The target is a DUF488 family protein from Eubacteriales.

Target sequence: MEIFTIGHSNYPYEKFISMIKKHDINCVVDIRETPYSKYNVQYNREAFKESLKKDNIAYIYMGNEFGAKRQTKESYNEEGYADFTKVIKEDIFLKGVERLKKGIEMGYKIVLLAAMQDPIRCHRSIMLGRYLNQNGFDIKYILHEGNLGNQNDIEESLLNK

Starting nanobody, numbered sequentially along its chain: QVQLQESGGGLVQAGGSLRLSCAASGSTSGINYMGWYRQAPGKEREQVAGILDDGRTNYADSVKGRFTISRDNDTVYLQMNSLKPEDTAVYYCAAIEGSEDVVFDPPDYWGQGTQVTVSS

The two are predicted to dock like this:
Amino acid sequence: MEIFTIGHSNYPYEKFISMIKKHDINCVVDIRETPYSKYNVQYNREAFKESLKKDNIAYIYMGNEFGAKRQTKESYNEEGYADFTKVIKEDIFLKGVERLKKGIEMGYKIVLLAAMQDPIRCHRSIMLGRYLNQNGFDIKYILHEGNLGNQNDIEESLLNK
Amino acid sequence: QVQLQESGGGLVQAGGSLRLSCAASGSTSGINYMGWYRQAPGKEREQVAGILDDGRTNYADSVKGRFTISRDNDTVYLQMNSLKPEDTAVYYCAAIEGSEDVVFDPPDYWGQGTQVTVSS
Repeated sequence: MEIFTIGHSNYPYEKFISMIKKHDINCVVDIRETPYSKYNVQYNREAFKESLKKDNIAYIYMGNEFGAKRQTKESYNEEGYADFTKVIKEDIFLKGVERLKKGIEMGYKIVLLAAMQDPIRCHRSIMLGRYLNQNGFDIKYILHEGNLGNQNDIEESLLNK
Repeated sequence: QVQLQESGGGLVQAGGSLRLSCAASGSTSGINYMGWYRQAPGKEREQVAGILDDGRTNYADSVKGRFTISRDNDTVYLQMNSLKPEDTAVYYCAAIEGSEDVVFDPPDYWGQGTQVTVSS
């Protein structure tokens, strides 16, 4: 099951949309815990959804499922960080994975939206990508110029940093 | 409550066409997504095509280019062209209440189903 991921960074909407249209994306799944910024207002949830609608692209919010902040204390380690080995056991996380699978089965071509373009700087996106790649998804990273990286390419980049 | 009634099923030769209709009645104002699902004997029910209240559509890969979903008020149509024996199934109309954020969710309402049989 093919699935994409992208960070919106500070791109003008027109650049963002051109990058995802290269790959025939018709559904954006927003995984940001807080989909609002006073600096990148083009990506605030309501405005972004309306812009995508004009481009015939569906918008689904899944920040509760995949966002950085977890709803249960049990998913945090003693240092106060989310422990991804515990996150993947949450009912809400697993429900989110099933929703992604159903969307692909419905024929949607899905991109997971994060705020940061550089996946190396967003450990949550890397760990989610690893989980999905191990669980029947073929994850593709949409990079700075719209080119694709696979999970191995991104993880190898981490080893060289 | 919402009631869904399918019609238009039948027997058709491979390569042929059928048009399914689904009429929604009752408290339909909260329906934001209507779609077609199908279930072949011994298989799980699968999504075929869907349409949002603003006209945006989606199709399963197995039917892209052959099937077209459309909507006229509370009636949804599925035009099925270039039919294959693999398309043989009971076709169900379904509806989802709520916002676009629930489009991947299980449908809230189902019709009774209409049989489509494609002979080789």

Every structure and outcome here is a computed prediction, and no binding has been measured.

## Trial 1: D101S

Is D101S, in the binder's CDR3 loop, tolerated without loss of predicted affinity?

Prediction: No, computed affinity falls sharply. Binder D101 forms a salt bridge with target R45 and hydrogen bonds to the backbone of target Y61, while its own backbone bonds to target R99. Serine lacks the charge for that bridge, which may matter in this particular design, but the variant cannot be placed reliably on the target. The starting design remains the template, the best design so far.

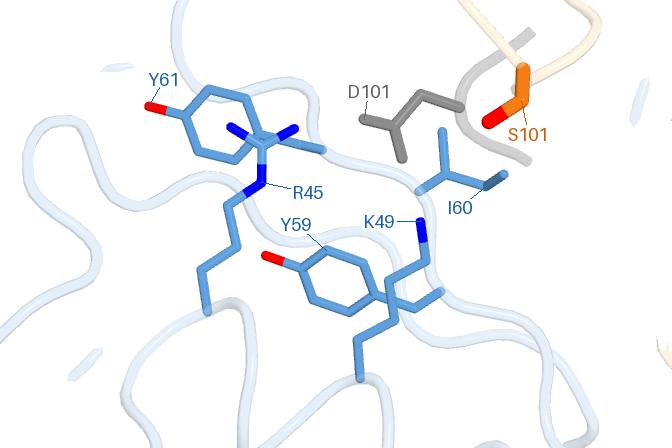
D101S laid onto the earlier pose near target R45 and Y61, with the old side chain gray, the new one orange and target residues blue. Only one of the repeated predictions is pictured each time, with dashes for its possible hydrogen bonds; the text follows the consensus of the predictions, so the two can differ.

## Trial 2: Y33R, N58Y, D101Y

What do Y33R in CDR1, N58Y in CDR2 and D101Y do to affinity for the target?

Prediction: They lower modelled affinity greatly. In the template, binder Y33 rests on target M106, and binder N58 hydrogen bonds to target Y108 and the M106 backbone. The replacements alter charge or bulk in all three loops, and no convincing complex emerges. None can be blamed alone, and none is kept.

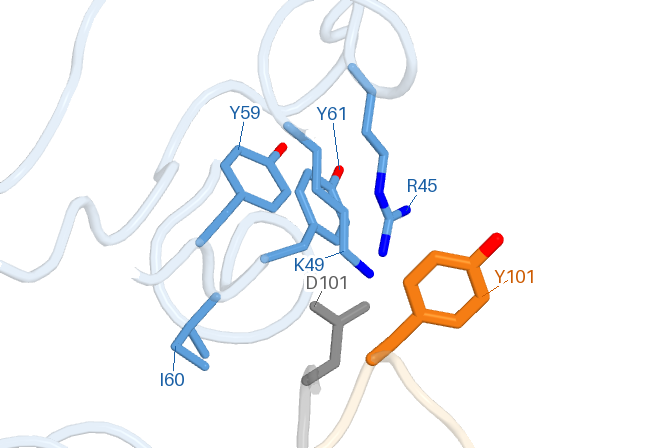
D101Y overlaid on the earlier pose, beside target R45, I60 and Y61.

## Trial 3: N58F, D101N, F104M

How do N58F, D101N and F104M alter the way the binder recognises the target?

Prediction: Modelled recognition becomes far worse. Binder F104, in CDR3, normally fills a largely hydrophobic pocket lined by target C27, I60, M62, R99, G103, Y108 and I110. Methionine gives up that flat ring, while N58F removes a hydrogen bonding amide and D101N a charge. Any of these could contribute, and the variant's position is uncertain. The template stays.

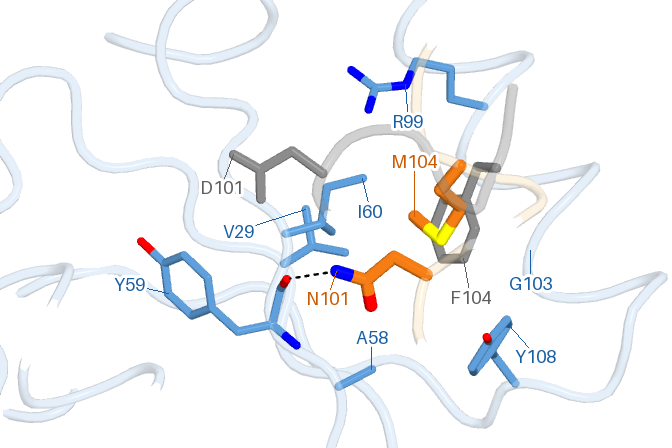
F104M and D101N with target I60, R99, G103 and Y108.

## Trial 4: V102N

True or false: the CDR3 variant V102N and the template are predicted to bind about equally?

Prediction: False; the variant is expected to bind better. Binder V102 only grazes target R99, and asparagine makes no lasting contact, but neighbouring binder V103 gains packing against target Y108. A polar residue may suit this position and let the loop settle differently, though the contacts do not establish why. V102N enters the template.

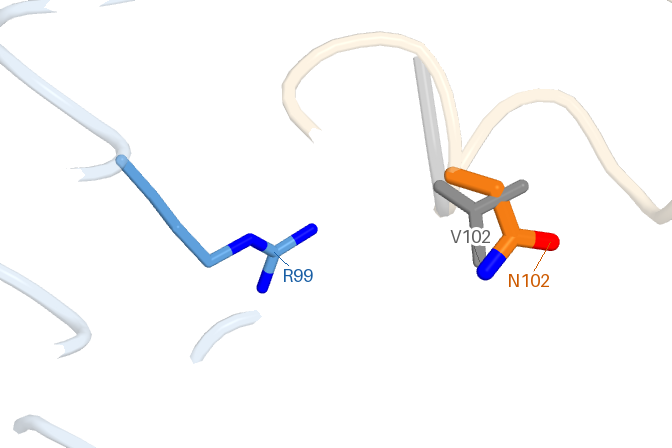
V102N beside target R99.

## Trial 5: R56T, V103W, F104E

After R56T in CDR2, with V103W and F104E in CDR3, does the binder bind more or less avidly?

Prediction: Far less avidly, as modelled, with no dependable bound arrangement. Binder R56 had lain against target K53 and N56 and bonded to the backbone of target I57. Threonine shortens that reach, tryptophan adds bulk beside target Y108, and glutamate would bring charge into the hydrophobic pocket. Burying charge is usually costly, but its effect is not isolated here. All three are dropped.

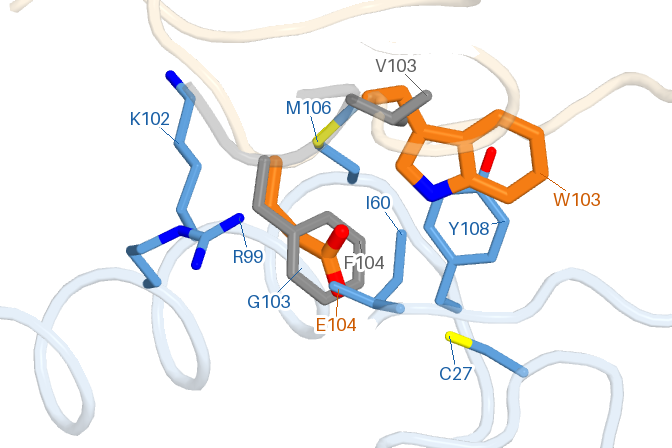
F104E and V103W superimposed on the earlier pose, with target C27, I60 and Y108.

## Trial 6: E100V, D101W, F104W

What, in brief, is the binding consequence of E100V, D101W and F104W, all in CDR3?

Prediction: Greatly reduced binding is expected. In the template, binder E100 touches target A58 and hydrogen bonds to the backbone of target Y59. A valine side chain cannot make such a bond, and two tryptophans may crowd a closely fitted loop. Without a trustworthy complex, these remain possibilities. The template is unchanged.

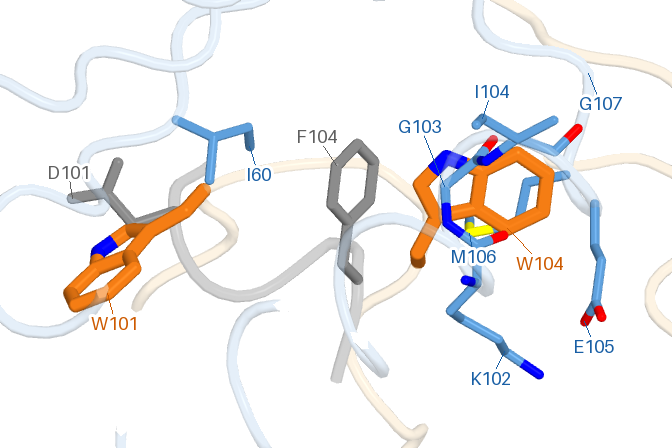
D101W and F104W laid onto the earlier pose, near target I60, G103 and M106.

## Trial 7: D101I

Can the binder take D101I without losing predicted affinity?

Prediction: No, computed affinity drops steeply, and the binder has no clear placement. The isoleucine side chain can neither pair with target R45 nor hydrogen bond to the backbone of target Y61. This suggests that a branched hydrocarbon fits this polar site poorly. D101 stays in the template.

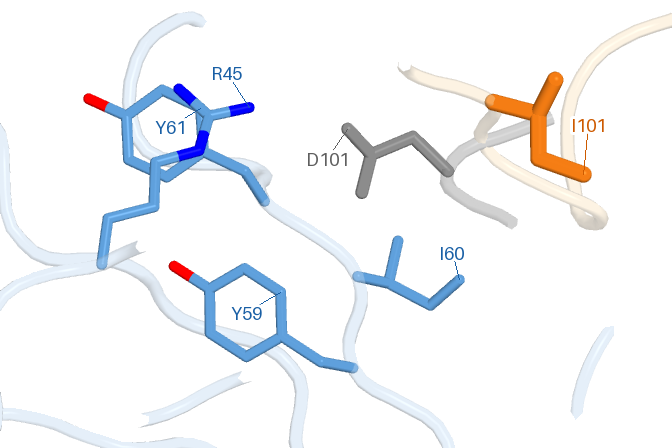
D101I with target R45, Y59, I60 and Y61.

## Trial 8: R56T, E100F, D101N

What happens to affinity with R56T, E100F and D101N?

Prediction: Modelled affinity is much lower. The three original binder residues hydrogen bond to the target backbone at I57, Y59 and Y61, respectively. Disturbing this row together may be why no reliable complex forms. Asparagine is close to aspartate in shape, but its own effect cannot be separated from the others. The template stands.

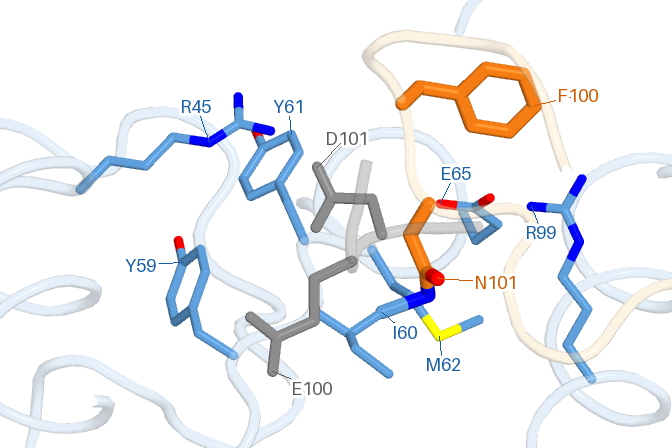
D101N and E100F near target R45, Y59 and Y61.

## Trial 9: Y33F, D54T, V103T

How does recognition change with Y33F, D54T and V103T, one in each CDR?

Prediction: Computed recognition worsens greatly, leaving the bound position unresolved. In the template, binder Y33, D54 and V103 lean on target M106, K53 and Y108, respectively. The replacements remove a hydroxyl, remove a negative charge and make a hydrophobic contact more polar. These are modest changes, and the contacts do not reveal which matters most. None carries forward.

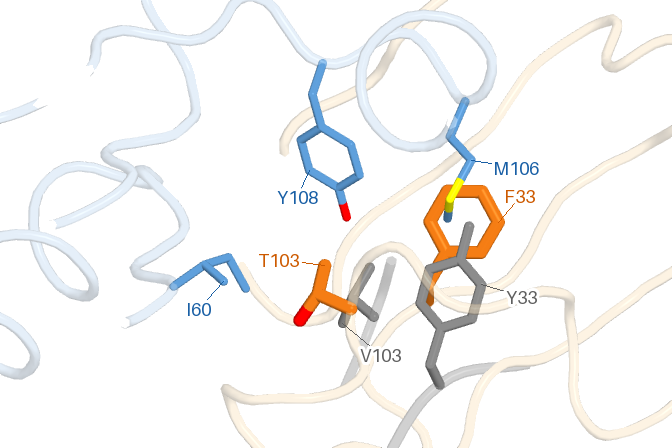
V103T and Y33F with target I60, M106 and Y108.

## Trial 10: V103I

The V103I variant and the template are modelled to bind about equally: true or false?

Prediction: False; the variant's predicted binding is better. Binder V103 touches target Y108, whereas isoleucine reaches both Y108 and target I60. Its extra carbon probably fills space at the edge of the pocket holding binder F104, while preserving valine's branching near the backbone. V103I joins V102N in the template.

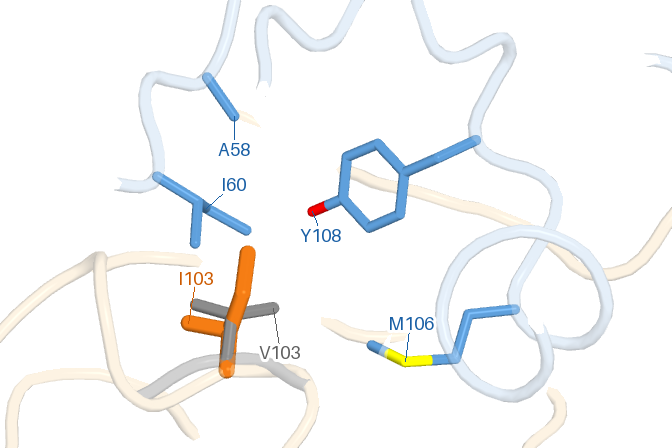
V103I among target A58, I60, M106 and Y108.

## Trial 11: D101S

With D101S made on the current template, does the binder hold the target more or less avidly?

Prediction: Apparently neither; computed binding is about the same. Serine loses the salt bridge to target R45, but keeps the hydrogen bonds with target Y61 and R99 and adds packing on target I60. The same replacement is very costly in trial 1, so V102N and V103I, alone or together, seem to make the bridge dispensable. With no clear gain, the template keeps D101.

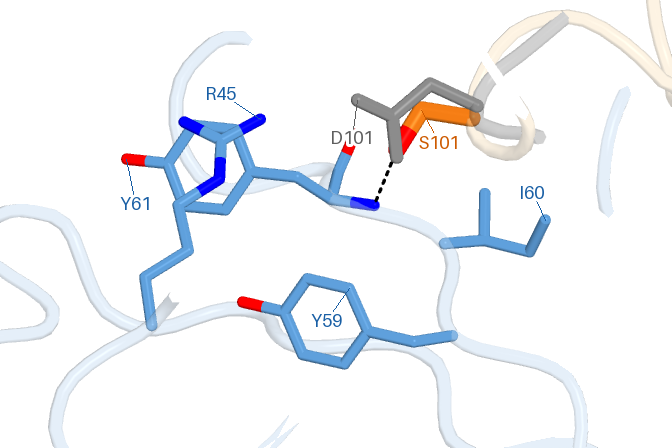
D101S beside target R45, Y59, I60 and Y61.

## Trial 12: F104V

How would you summarise the effect of F104V on binding?

Prediction: Severely reduced binding in the model, with no credible docked arrangement. Binder F104 contacts the whole pocket, which in this template also includes target M106. Valine is hydrophobic too, but probably too short to fill it. This single replacement gives the clearest evidence for the ring's importance, and F104 is retained.

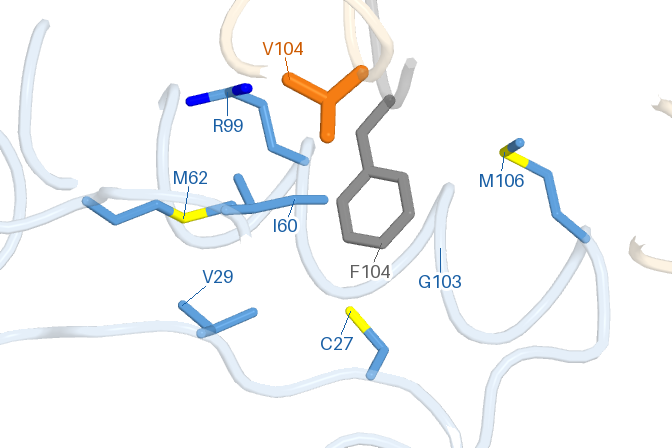
F104V overlaid on the earlier pose, among target C27, I60, M62 and G103.

## Trial 13: D54Q, S99D, D101S

Are D54Q in CDR2, and S99D and D101S in CDR3, tolerated without loss of predicted affinity?

Prediction: Yes, and computed affinity even improves. Binder D99 forms a salt bridge with target K49, where S99 had no stable contact. Binder S101 behaves as in trial 11, and Q54 gives up the bridge to target K53. Binder R56 now lies near the like charge of K53 and trades its hydrogen bond to target I57 for packing, while binder E100 leaves target A58. The new bridge may offset these losses, but no trial isolates it. All three replacements enter the template.

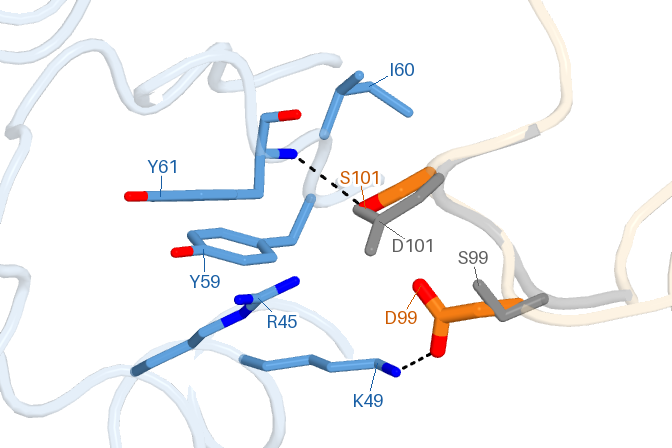
D101S and S99D with target R45, K49, I60 and Y61.

## Trial 14: E100Y

What does E100Y do to affinity for the target?

Prediction: It lowers modelled affinity sharply. Tyrosine still lies against target K49 but loses glutamate's hydrogen bond to the backbone of target Y59. In CDR2, binder R56 slips off target K53 and I57, while binder Q54 meets K53. Packing alone apparently cannot replace a carboxylate that accepts a hydrogen bond near a lysine. The template keeps E100.

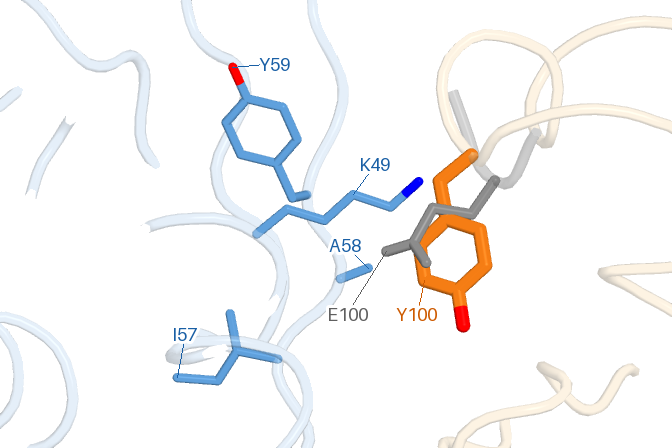
E100Y near target K49, A58 and Y59.

## Trial 15: L52D, S101H, D105E

How do L52D in CDR2, with S101H and D105E in CDR3, affect recognition?

Prediction: Modelled recognition deteriorates greatly, and the complex is too uncertain to read. Binder L52 had brushed target A58 and Y108, and binder D105 had formed a salt bridge with target R99. New charge near a nonpolar surface, a bulky histidine beside target I60 and Y61, or a longer acid at R99 could each interfere. The template is left as it is.

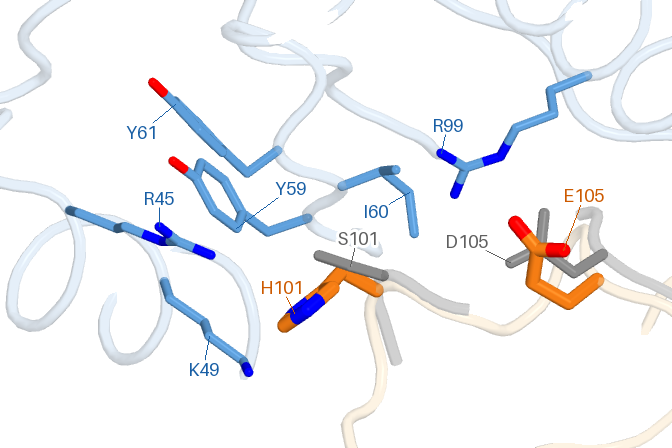
S101H and D105E with target I60, Y61 and R99.

## Trial 16: R56T

Is it true that the R56T variant and the template have about equal predicted binding?

Prediction: No; the variant is expected to bind worse. Threonine removes the positive charge near target K53 and hydrogen bonds to the backbone of target N56, but loses arginine's packing on target K53 and I57. Binder L52 and Q54 gain contacts, while binder F104 loses touch with target C27 and M106. Arginine's reach seems to outweigh its charge repulsion, and R56 stays.

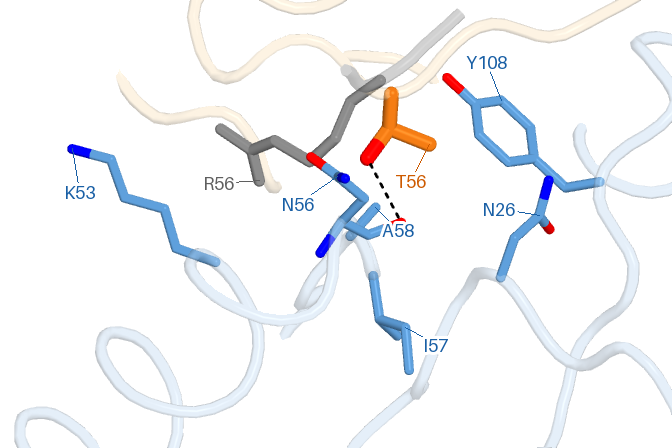
R56T beside target K53, N56 and I57.

## Trial 17: I103L

After I103L, is the target bound more or less avidly?

Prediction: Less avidly, according to the model. Leucine keeps the contacts with target I60 and Y108 and adds target M106, so the contacts do not explain the decline. Isoleucine's branching near the backbone may shape CDR3 more favourably. The template retains I103.

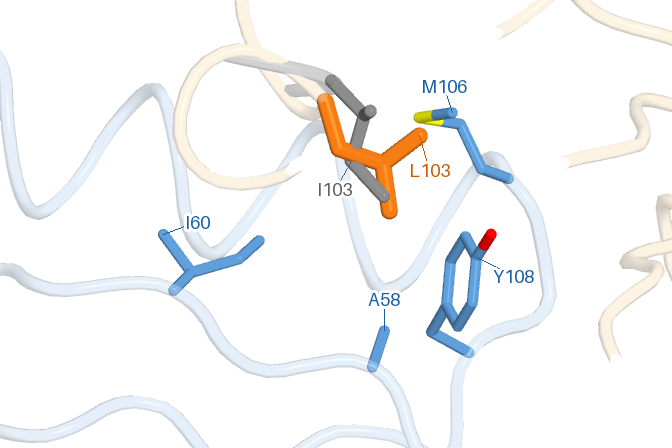
I103L among target A58, I60, M106 and Y108.

## What the predictions favour

The best design overall comes from trial 13. It carries D54Q, S99D, D101S, V102N and V103I, and is predicted to bind far better than the starting nanobody.

Final sequence: QVQLQESGGGLVQAGGSLRLSCAASGSTSGINYMGWYRQAPGKEREQVAGILDQGRTNYADSVKGRFTISRDNDTVYLQMNSLKPEDTAVYYCAAIEGDESNIFDPPDYWGQGTQVTVSS

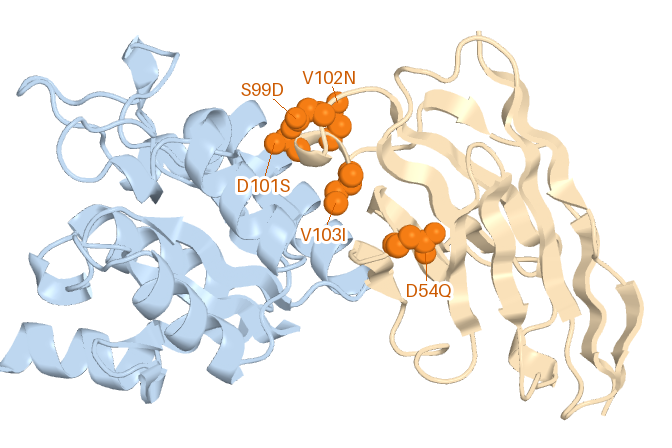
The whole final complex, with the target pale blue, the binder pale orange and side chains that differ from the start as orange spheres.

The predictions favour a hydrophobic centre, with binder F104 filling the pocket around target I60, M62, Y108 and I110. Beside it, at binder position 103, isoleucine fares better than valine or leucine.

Around that centre they favour polar CDR3 residues. Binder D99 and D105 pair with target K49 and R99, and binder E100 bonds to the backbone of target Y59. Binder position 101 suits a small hydrogen bonding side chain: aspartate, or serine once N102 and I103 are present. At position 102, asparagine is preferred to valine despite making no lasting contact.

Outside CDR3, the long binder R56 covers target K53, N56 and I57. Binder Y33, N58 and framework Q47 meet target M106, with N58 also bonding to target Y108, although none of these three is tested alone.

The predictions argue against shrinking binder F104 to valine, shortening R56 to threonine, or placing tyrosine at 100 or isoleucine at 101. Charge in the pocket and large rings at 101 also look unfavourable, but that evidence comes only from combined replacements.